Researcher: The surface this binder covers is a largely hydrophobic, helical face of the VanZ-like domain-containing protein from Velamenicoccus archaeovorus. The binder is a 78-residue minibinder with two helices.

Target: MPRNHSVVPWAFVGGYALLIFYLSSIPGSAVPPLFCGADKILHFLEYLPLGVLLMWALAAAGGHRRIRALLITLFVVMLYALTDECHQYFVPGRTLDAADWAMDVLGAIAGGGLYPWPK

Starting binder: DYEESFFFFFFFFFFFMRKLLRKLKKKYKKKAEKNPNKGNKKEAPYYEYIIYRIERLEIMISILAFFFLFYYYKRYEE

Backbone model:
């Protein structure tokens, strides 16, 4: 029964989370104005794959209904996005922005909702 | 079969994400070219920053797609 479903999906989740963190740590440039709608869309799209990967990992683990997996995904992403925003607070020229956090969470939940949950 | 649906979902997901990001990047490159540093340089930094963010996300998506395809290939190599 080598479905190898408990480690590989979580490796993808961890790897993508590290990519988010690593690339967020690169000093970008002067802080742009917050009213650019494209910035919020990019936060949404950045976290959308994380939600997909989390649902994959939870589906592979088994024992969860779709709604439970979505709730776990929501909780994990809320915490991860919060830690990512807190980390950016210590990056020079960056500020904490609840709207960015909200878009991160919404993106991940949208991605999780797209995942084809197995029966 | 769940494995076939799983593969097709991820294949189309990565393909769609890349297509969307390329379309967005082309849009903002046109905006940056249309009104570069003519008379008002304040708008060019916004477009360059957005393009940088799109390129960053394209890299992240490409990395995921590469490892996913490698994983899928290894799974069916036997």
């Amino acid at each position: 029964m080598p479905r190898n479903h408990s480690v590989v999906p979580w490796a993808f989740v961890g790897g993508y989370a590290l990519l988010i963190f690593y690339l967020s740590s690169i000093p970008g440039s002067a802080v742009p104005p917050l009213f650019c709608g494209a910035d919020k869309i990019l936060h949404f799209l950045e976290y959308l794959p994380l939600g997909v990967l989390l649902m994959w990992a939870l589906a592979a683990a088994g024992g969860h209904r779709r709604i439970r997996a979505l709730l776990i995904t929501l909780f994990v992403v809320m915490l991860y996005a919060l830690t990512d925003e807190c980390h950016q607070y210590f990056v020079p020229g960056r500020t904490l922005d609840a709207a960015d956090w909200a878009m991160d969470v919404l993106g991940a939940i949208a991605g999780g909702g797209l995942y084809p949950w197995p029966k | 079969d769940y494995e076939e649906s799983f593969f097709f979902f991820f294949f189309f997901f990565f393909f769609f994400m890349r297509k969307l990001l390329r379309k967005l990047k082309k849009k903002y490159k046109k905006k940056a070219e249309k009104n570069p540093n003519k008379g008002n340089k304040k708008e060019a930094p916004y477009y360059e920053y957005i393009i940088y963010r799109i390129e960053r996300l394209e890299i992240m998506i490409s990395i995921l797609a590469f490892f996913f395809l490698f994983y899928y290939y290894k799974r069916y190599e036997e």

How do they fit together?

Modeller: All structures and outcomes here are computed predictions, untested by experiment. The binder's first helix lies along target Leu45, Pro49, Val52 and Trp56, reaching the loop around Tyr115. Its second helix covers target Phe12, Leu19, Leu23 and Leu42, and binder Arg53 forms salt bridges with target Asp39 and Glu46.

Researcher: With that design as the baseline, what does K74Y do to affinity?

Modeller: Nothing meaningful; predicted affinity holds steady. Neither lysine nor tyrosine makes lasting contact with the target from this spot near the end of the second helix. The baseline stays.

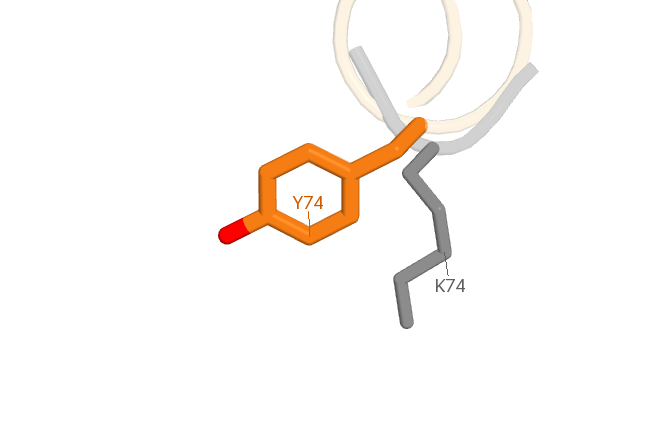
K74Y, with the old side chain gray and the new one orange; target residues, blue in close-ups, are too distant to appear here. The close-ups each come from a single predicted structure, whose polar contacts are dashed; the description keeps to bonds found in a majority of the models.

Researcher: Say what L20R does to the interaction.

Modeller: It is predicted to loosen it greatly, so leucine stays. Binder Leu20, in the first helix, rests against target Leu45. The arginine design cannot be placed reliably on the target, possibly because a charge is costly to bury against that hydrocarbon side chain.

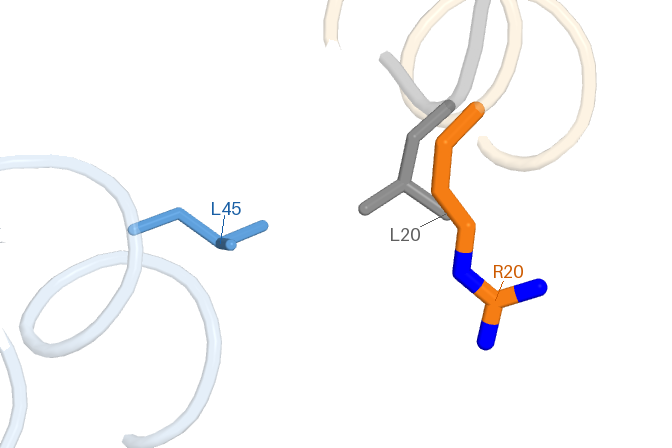
L20R laid onto the earlier design's pose, beside target Leu45.

Researcher: How would binding shift with L57I+R75E?

Modeller: It would probably not shift, and neither substitution is kept. In the second helix, binder Leu57 touches target Leu45 and Glu46, while isoleucine touches Leu42 and Glu46, which looks like an even trade. Binder position 75 has no stable contact with either charge.

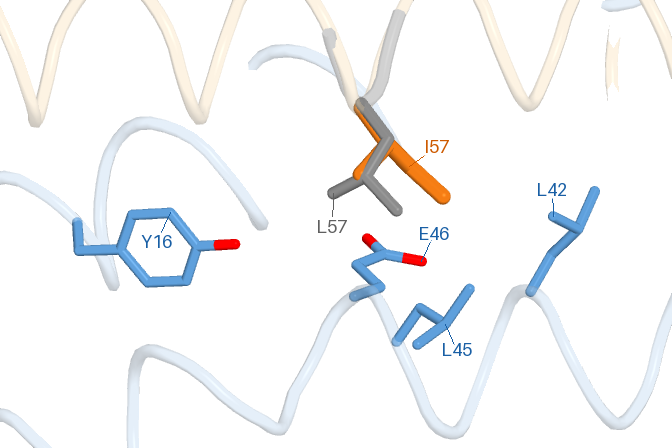
L57I among target Tyr16, Leu42, Leu45 and Glu46.

Researcher: What does S5E+M60E+E78Q do to affinity?

Modeller: It raises predicted affinity, and this design becomes the baseline. Binder Met60, in the second helix, lies against target Tyr16, Leu19, Ile20 and Leu23. Glutamate keeps the leucine contacts but approaches target Glu46, a like charge. Binder positions 5 and 78 stay off the interface, while binder Tyr46 gains target Cys36. These contacts don't readily explain the improvement, and no single substitution can be credited.

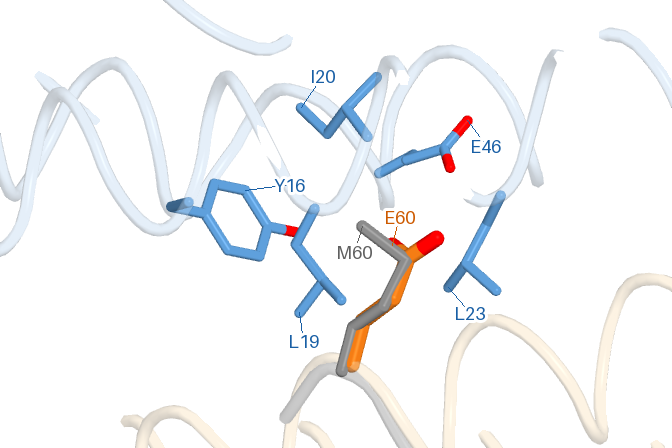
M60E with target Tyr16, Leu19, Ile20, Leu23 and Glu46.

Researcher: Say what F9L+Y71K does to the interaction.

Modeller: It loosens the modelled interaction and is dropped. In the first helix, binder Phe9 touches target Val52, Leu114, Tyr115 and Pro116; leucine reaches only Pro116, and neighbouring binder Phe10 loses target Trp56 and Tyr115. In the second helix, Lys71 keeps tyrosine's contacts with target Val8, Phe12 and Trp56, but adds a positive charge. Either substitution could be responsible.

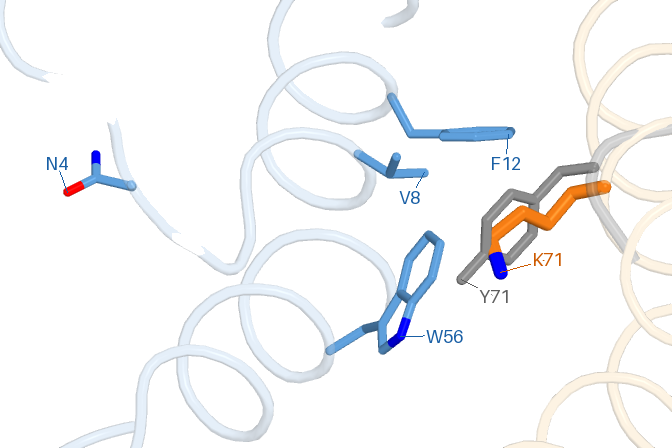
Y71K near target Asn4, Val8, Phe12 and Trp56.

Researcher: How would binding shift if the binder took on L24R?

Modeller: It would likely weaken sharply, so the baseline stands. Binder Leu24, in the first helix, has no persistent target contact, and the arginine design has no dependable bound position. Lost contacts don't explain this. Position 24 lies a turn from binder Leu20, so that helix face may tolerate charge poorly.

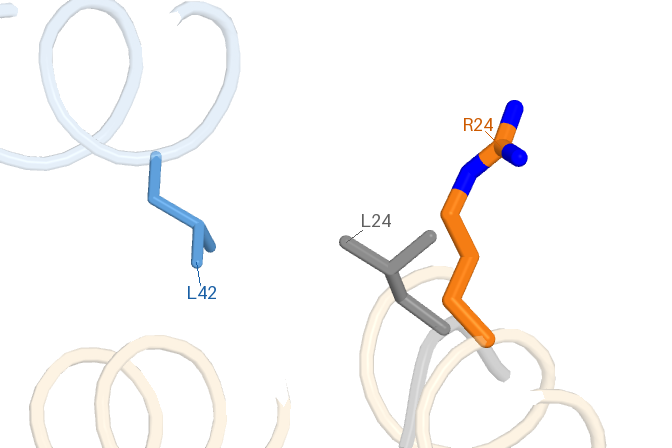
L24R laid onto the earlier design's pose, beside target Leu42.

Researcher: What does F9E+R53S do to affinity?

Modeller: It lowers predicted affinity, and neither is kept. Of phenylalanine's partners, binder Glu9 retains only target Pro116. In the second helix, Ser53 gives up arginine's salt bridges to target Asp39 and Glu46 and only grazes Leu42. Losing that charge pairing is a plausible cause, though it isn't isolated.

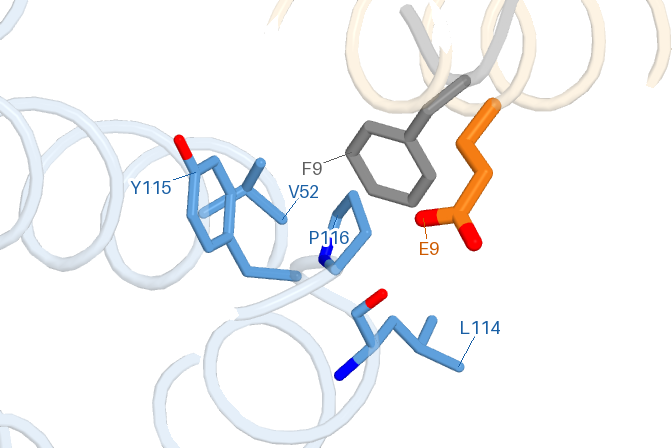
F9E with target Val52, Leu114, Tyr115 and Pro116.

Researcher: Say what Y52F+R56P does to the interaction.

Modeller: It is expected to loosen it severely, leaving the baseline in place. Binder Tyr52 only brushes target Ile26, but binder Arg56 lies against target Leu23 and hydrogen-bonds to its backbone. The new design has no trustworthy placement. Proline cannot donate that bond and may kink the second helix, although the lost tyrosine hydroxyl could also matter.

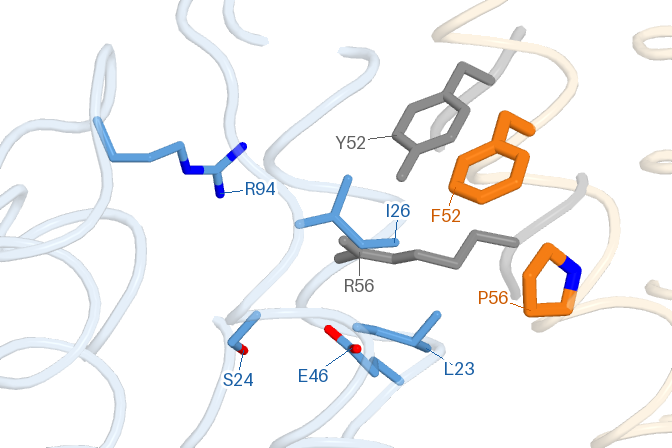
Y52F+R56P with target Leu23, Ser24, Ile26, Glu46 and Arg94.

Researcher: How would binding shift with Y2H+L57I?

Modeller: It is predicted to strengthen, and both join the baseline. At the start of the first helix, His2 keeps tyrosine's hydrogen bond to target Tyr115 and its contact with Pro118. It adds packing against target Tyr115 and Trp117, and a hydrogen bond to the Pro116 backbone. Binder Ile57 again trades target Leu45 for Leu42. Since L57I makes little difference alongside R75E, the compact, polar histidine seems the likelier contributor.

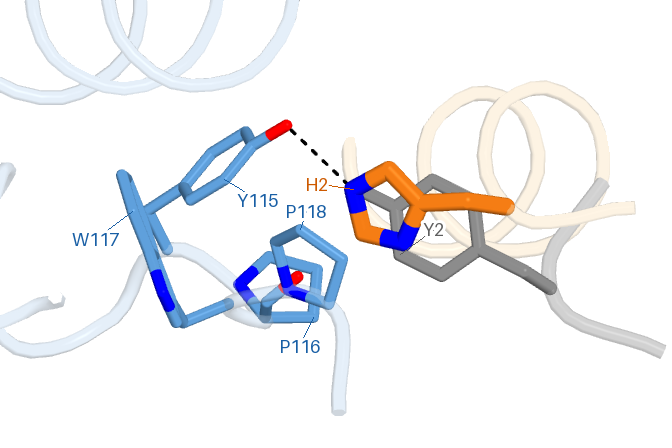
Y2H beside target Tyr115, Pro116, Trp117 and Pro118.

Researcher: What does L24M+Y71E do to affinity?

Modeller: It raises computed affinity, giving a new baseline. Binder Leu24 only skims target Leu42 and Leu45, whereas the longer, flexible methionine settles against Ile41 and Leu42. Binder Glu71 keeps target Val8 and Phe12 but leaves Trp56, which now hydrogen-bonds with binder Glu3 and touches binder Phe7. The gain could come from either site.

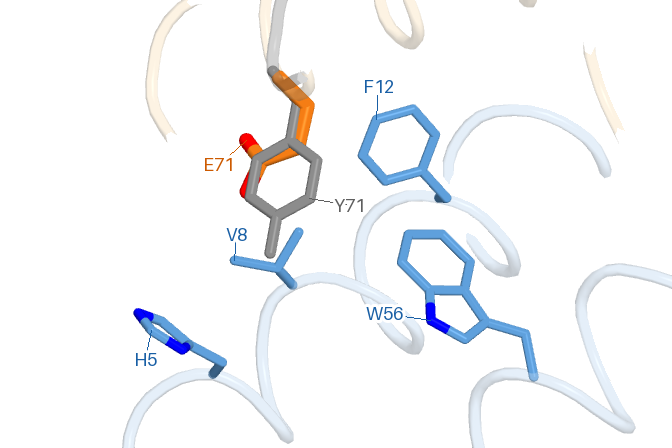
Y71E near target His5, Val8, Phe12 and Trp56.

Researcher: Say what F7Q+I57T+R75D does to the interaction.

Modeller: It loosens the predicted interaction, so none is kept. In the first helix, Gln7 loses phenylalanine's contact with target Trp56. Binder Thr57 scarcely reaches isoleucine's partners, target Leu42 and Glu46. Binder Asp75 replaces arginine's glancing contacts with a salt bridge to target Arg3, which apparently cannot offset the lost hydrophobic packing.

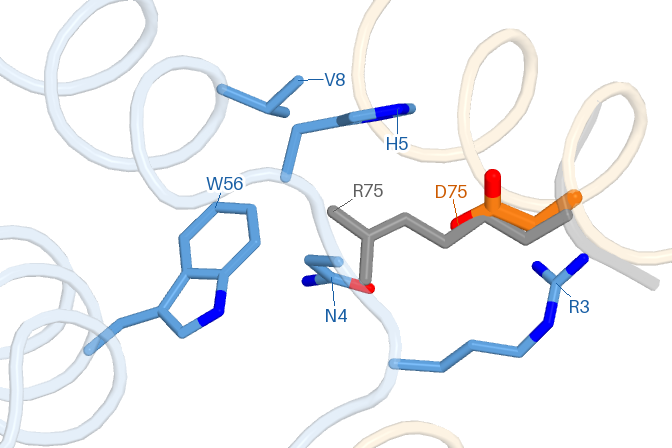
R75D with target Arg3, Asn4, His5, Val8 and Trp56.

Researcher: How would binding shift if this baseline took on K74Y?

Modeller: It would probably not shift, and lysine stays. Unlike lysine, binder Tyr74 now leans on target Arg3, which also forms a salt bridge with binder Glu71. Contacts at this edge may be too exposed to add much.

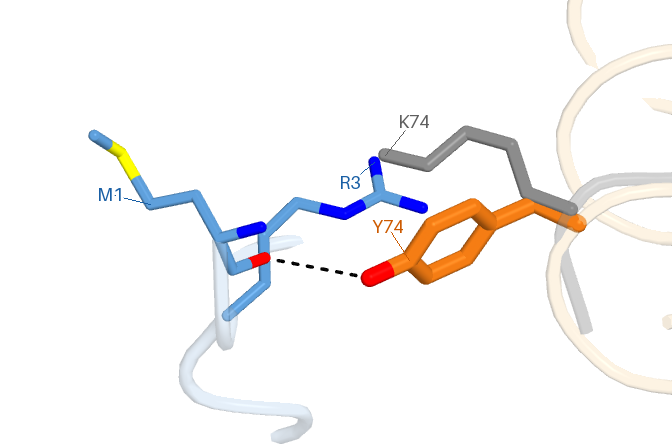
K74Y beside target Met1 and Arg3.

Researcher: What does F9H do to affinity?

Modeller: Predicted affinity holds steady, and the baseline is unchanged. Binder Phe9 touches target Leu114 and Pro116, while histidine has no lasting partner. That suggests this packing is dispensable here, and cautions against blaming position 9 alone in the designs with F9L or F9E.

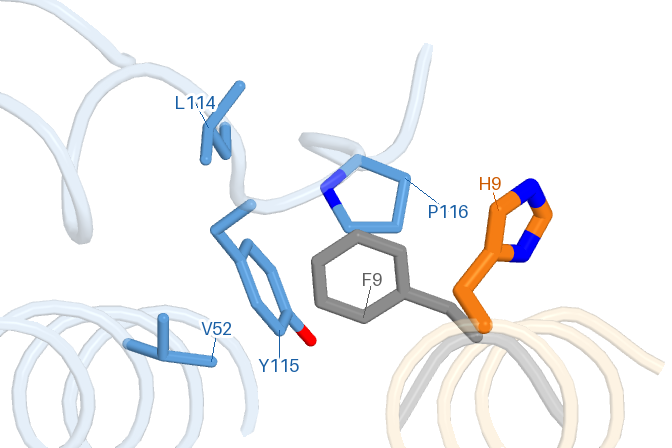
F9H with target Val52, Leu114, Tyr115 and Pro116.

Researcher: Say what F13L does to the interaction.

Modeller: It tightens the modelled interaction and enters the baseline. Binder Phe13, in the first helix, spans target Leu48, Pro49 and Val52, whereas leucine touches only Leu48. The contacts don't account for the gain; perhaps a smaller hydrophobic side chain fits more easily against this target helix.

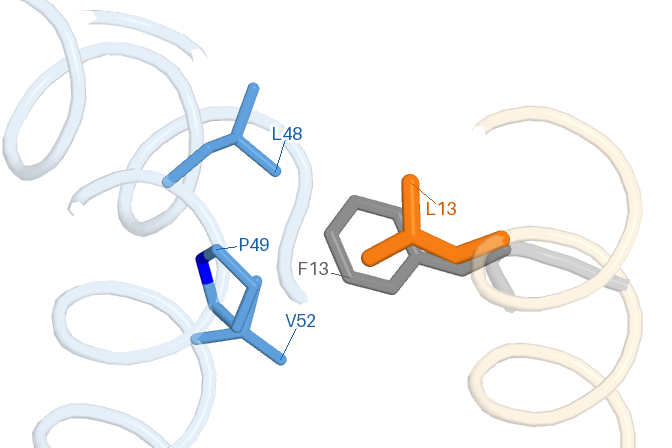
F13L against target Leu48, Pro49 and Val52.

Researcher: How would binding shift with K30A+K74Y?

Modeller: No real shift is expected, and neither is kept. Position 30, in the binder's first helix, stays clear of the target as lysine or alanine. Binder Tyr74 again reaches target Arg3 without evident benefit.

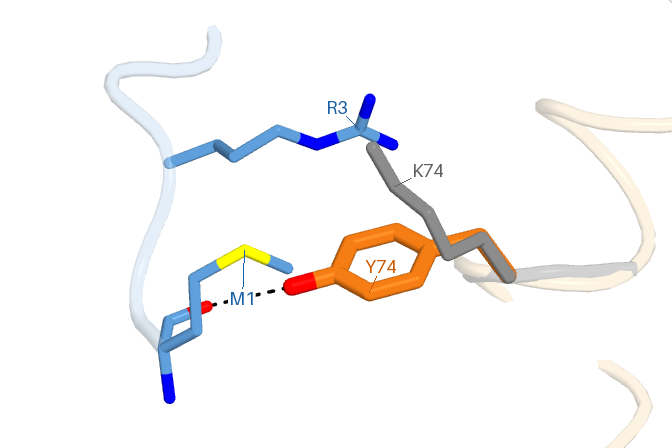
K74Y near target Met1 and Arg3.

Researcher: What does I59F+F68A do to affinity?

Modeller: Nothing meaningful in the predictions, so the baseline remains. In the second helix, position 59 touches target Leu23 with either side chain. Binder Phe68 lies against target Phe12, Leu53 and Trp56, while alanine hardly reaches Phe12. Either that ring contributes little, or its loss is balanced by binder Phe59 or by binder Arg56 regaining its hydrogen bond to the target backbone.

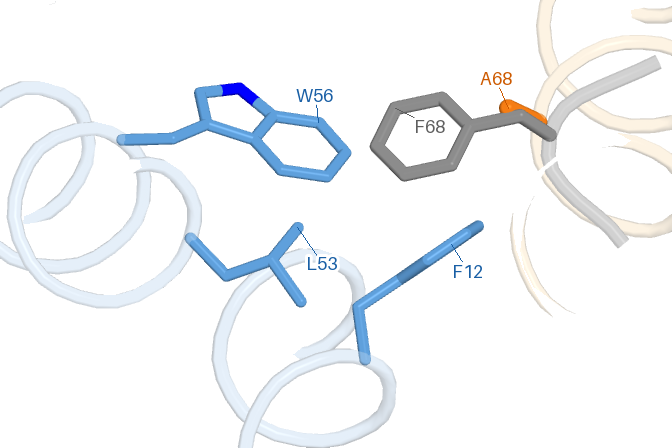
F68A with target Phe12, Leu53 and Trp56.

Researcher: Say what N35A does to the interaction.

Modeller: Nothing notable; the predicted interaction holds, and asparagine stays. Position 35 sits in the loop between the binder's helices, where neither side chain engages the target.

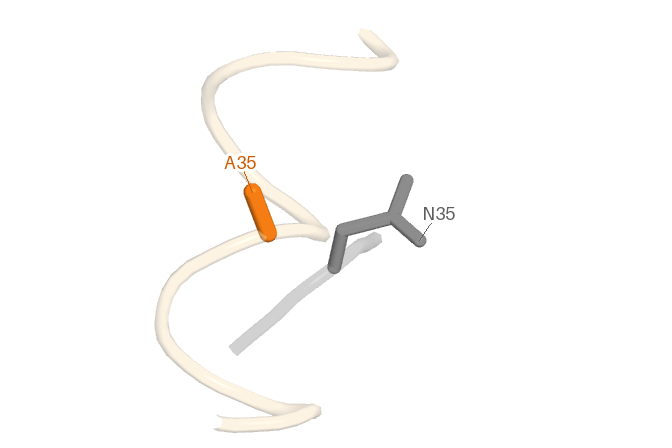
N35A, with no target residue close enough to be drawn.

Researcher: Which design is best overall?

Modeller: The one carrying Y2H+S5E+F13L+L24M+L57I+M60E+Y71E+E78Q. It is predicted to bind far better than the starting design, and its interface is modelled with confidence.

Final binder: DHEEEFFFFFFFLFFFMRKLLRKMKKKYKKKAEKNPNKGNKKEAPYYEYIIYRIERIEIEISILAFFFLFEYYKRYEQ

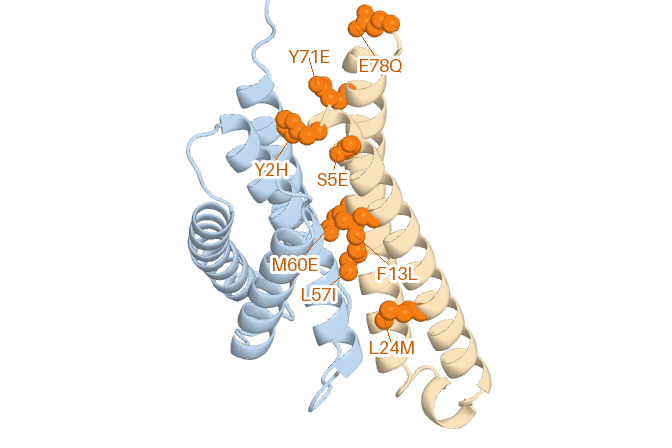
The final complex, with the target pale blue, the binder pale orange and side chains that differ from the start as orange spheres.

Researcher: What does this target want from a binder?

Modeller: The predictions favor aliphatic side chains along the target helix from Leu42 to Pro49, supplied by binder Leu13, Met17, Leu20, Met24, Ile50, Ile54 and Ile57. Leucine over phenylalanine at 13 is the only gain traced to a single substitution. Binder Phe6 and Phe7 cover target Trp56, while binder Leu64 and Phe67 cover target Phe12.

Among polar contacts, the favored design pairs binder Arg53 with target Asp39 and Glu46, and binder Arg56 also bridges to Glu46. It places binder His2 by target Pro118 and glutamates at binder positions 60 and 71, although each of those arrives with other substitutions.

The predictions argue against arginine at binder positions 20 and 24. Less directly, they discourage proline at 56, serine at 53, and polar replacements at 7 and 57. Substitutions at binder positions 30, 35 and 74 bring no predicted benefit, even when they add a contact at the rim.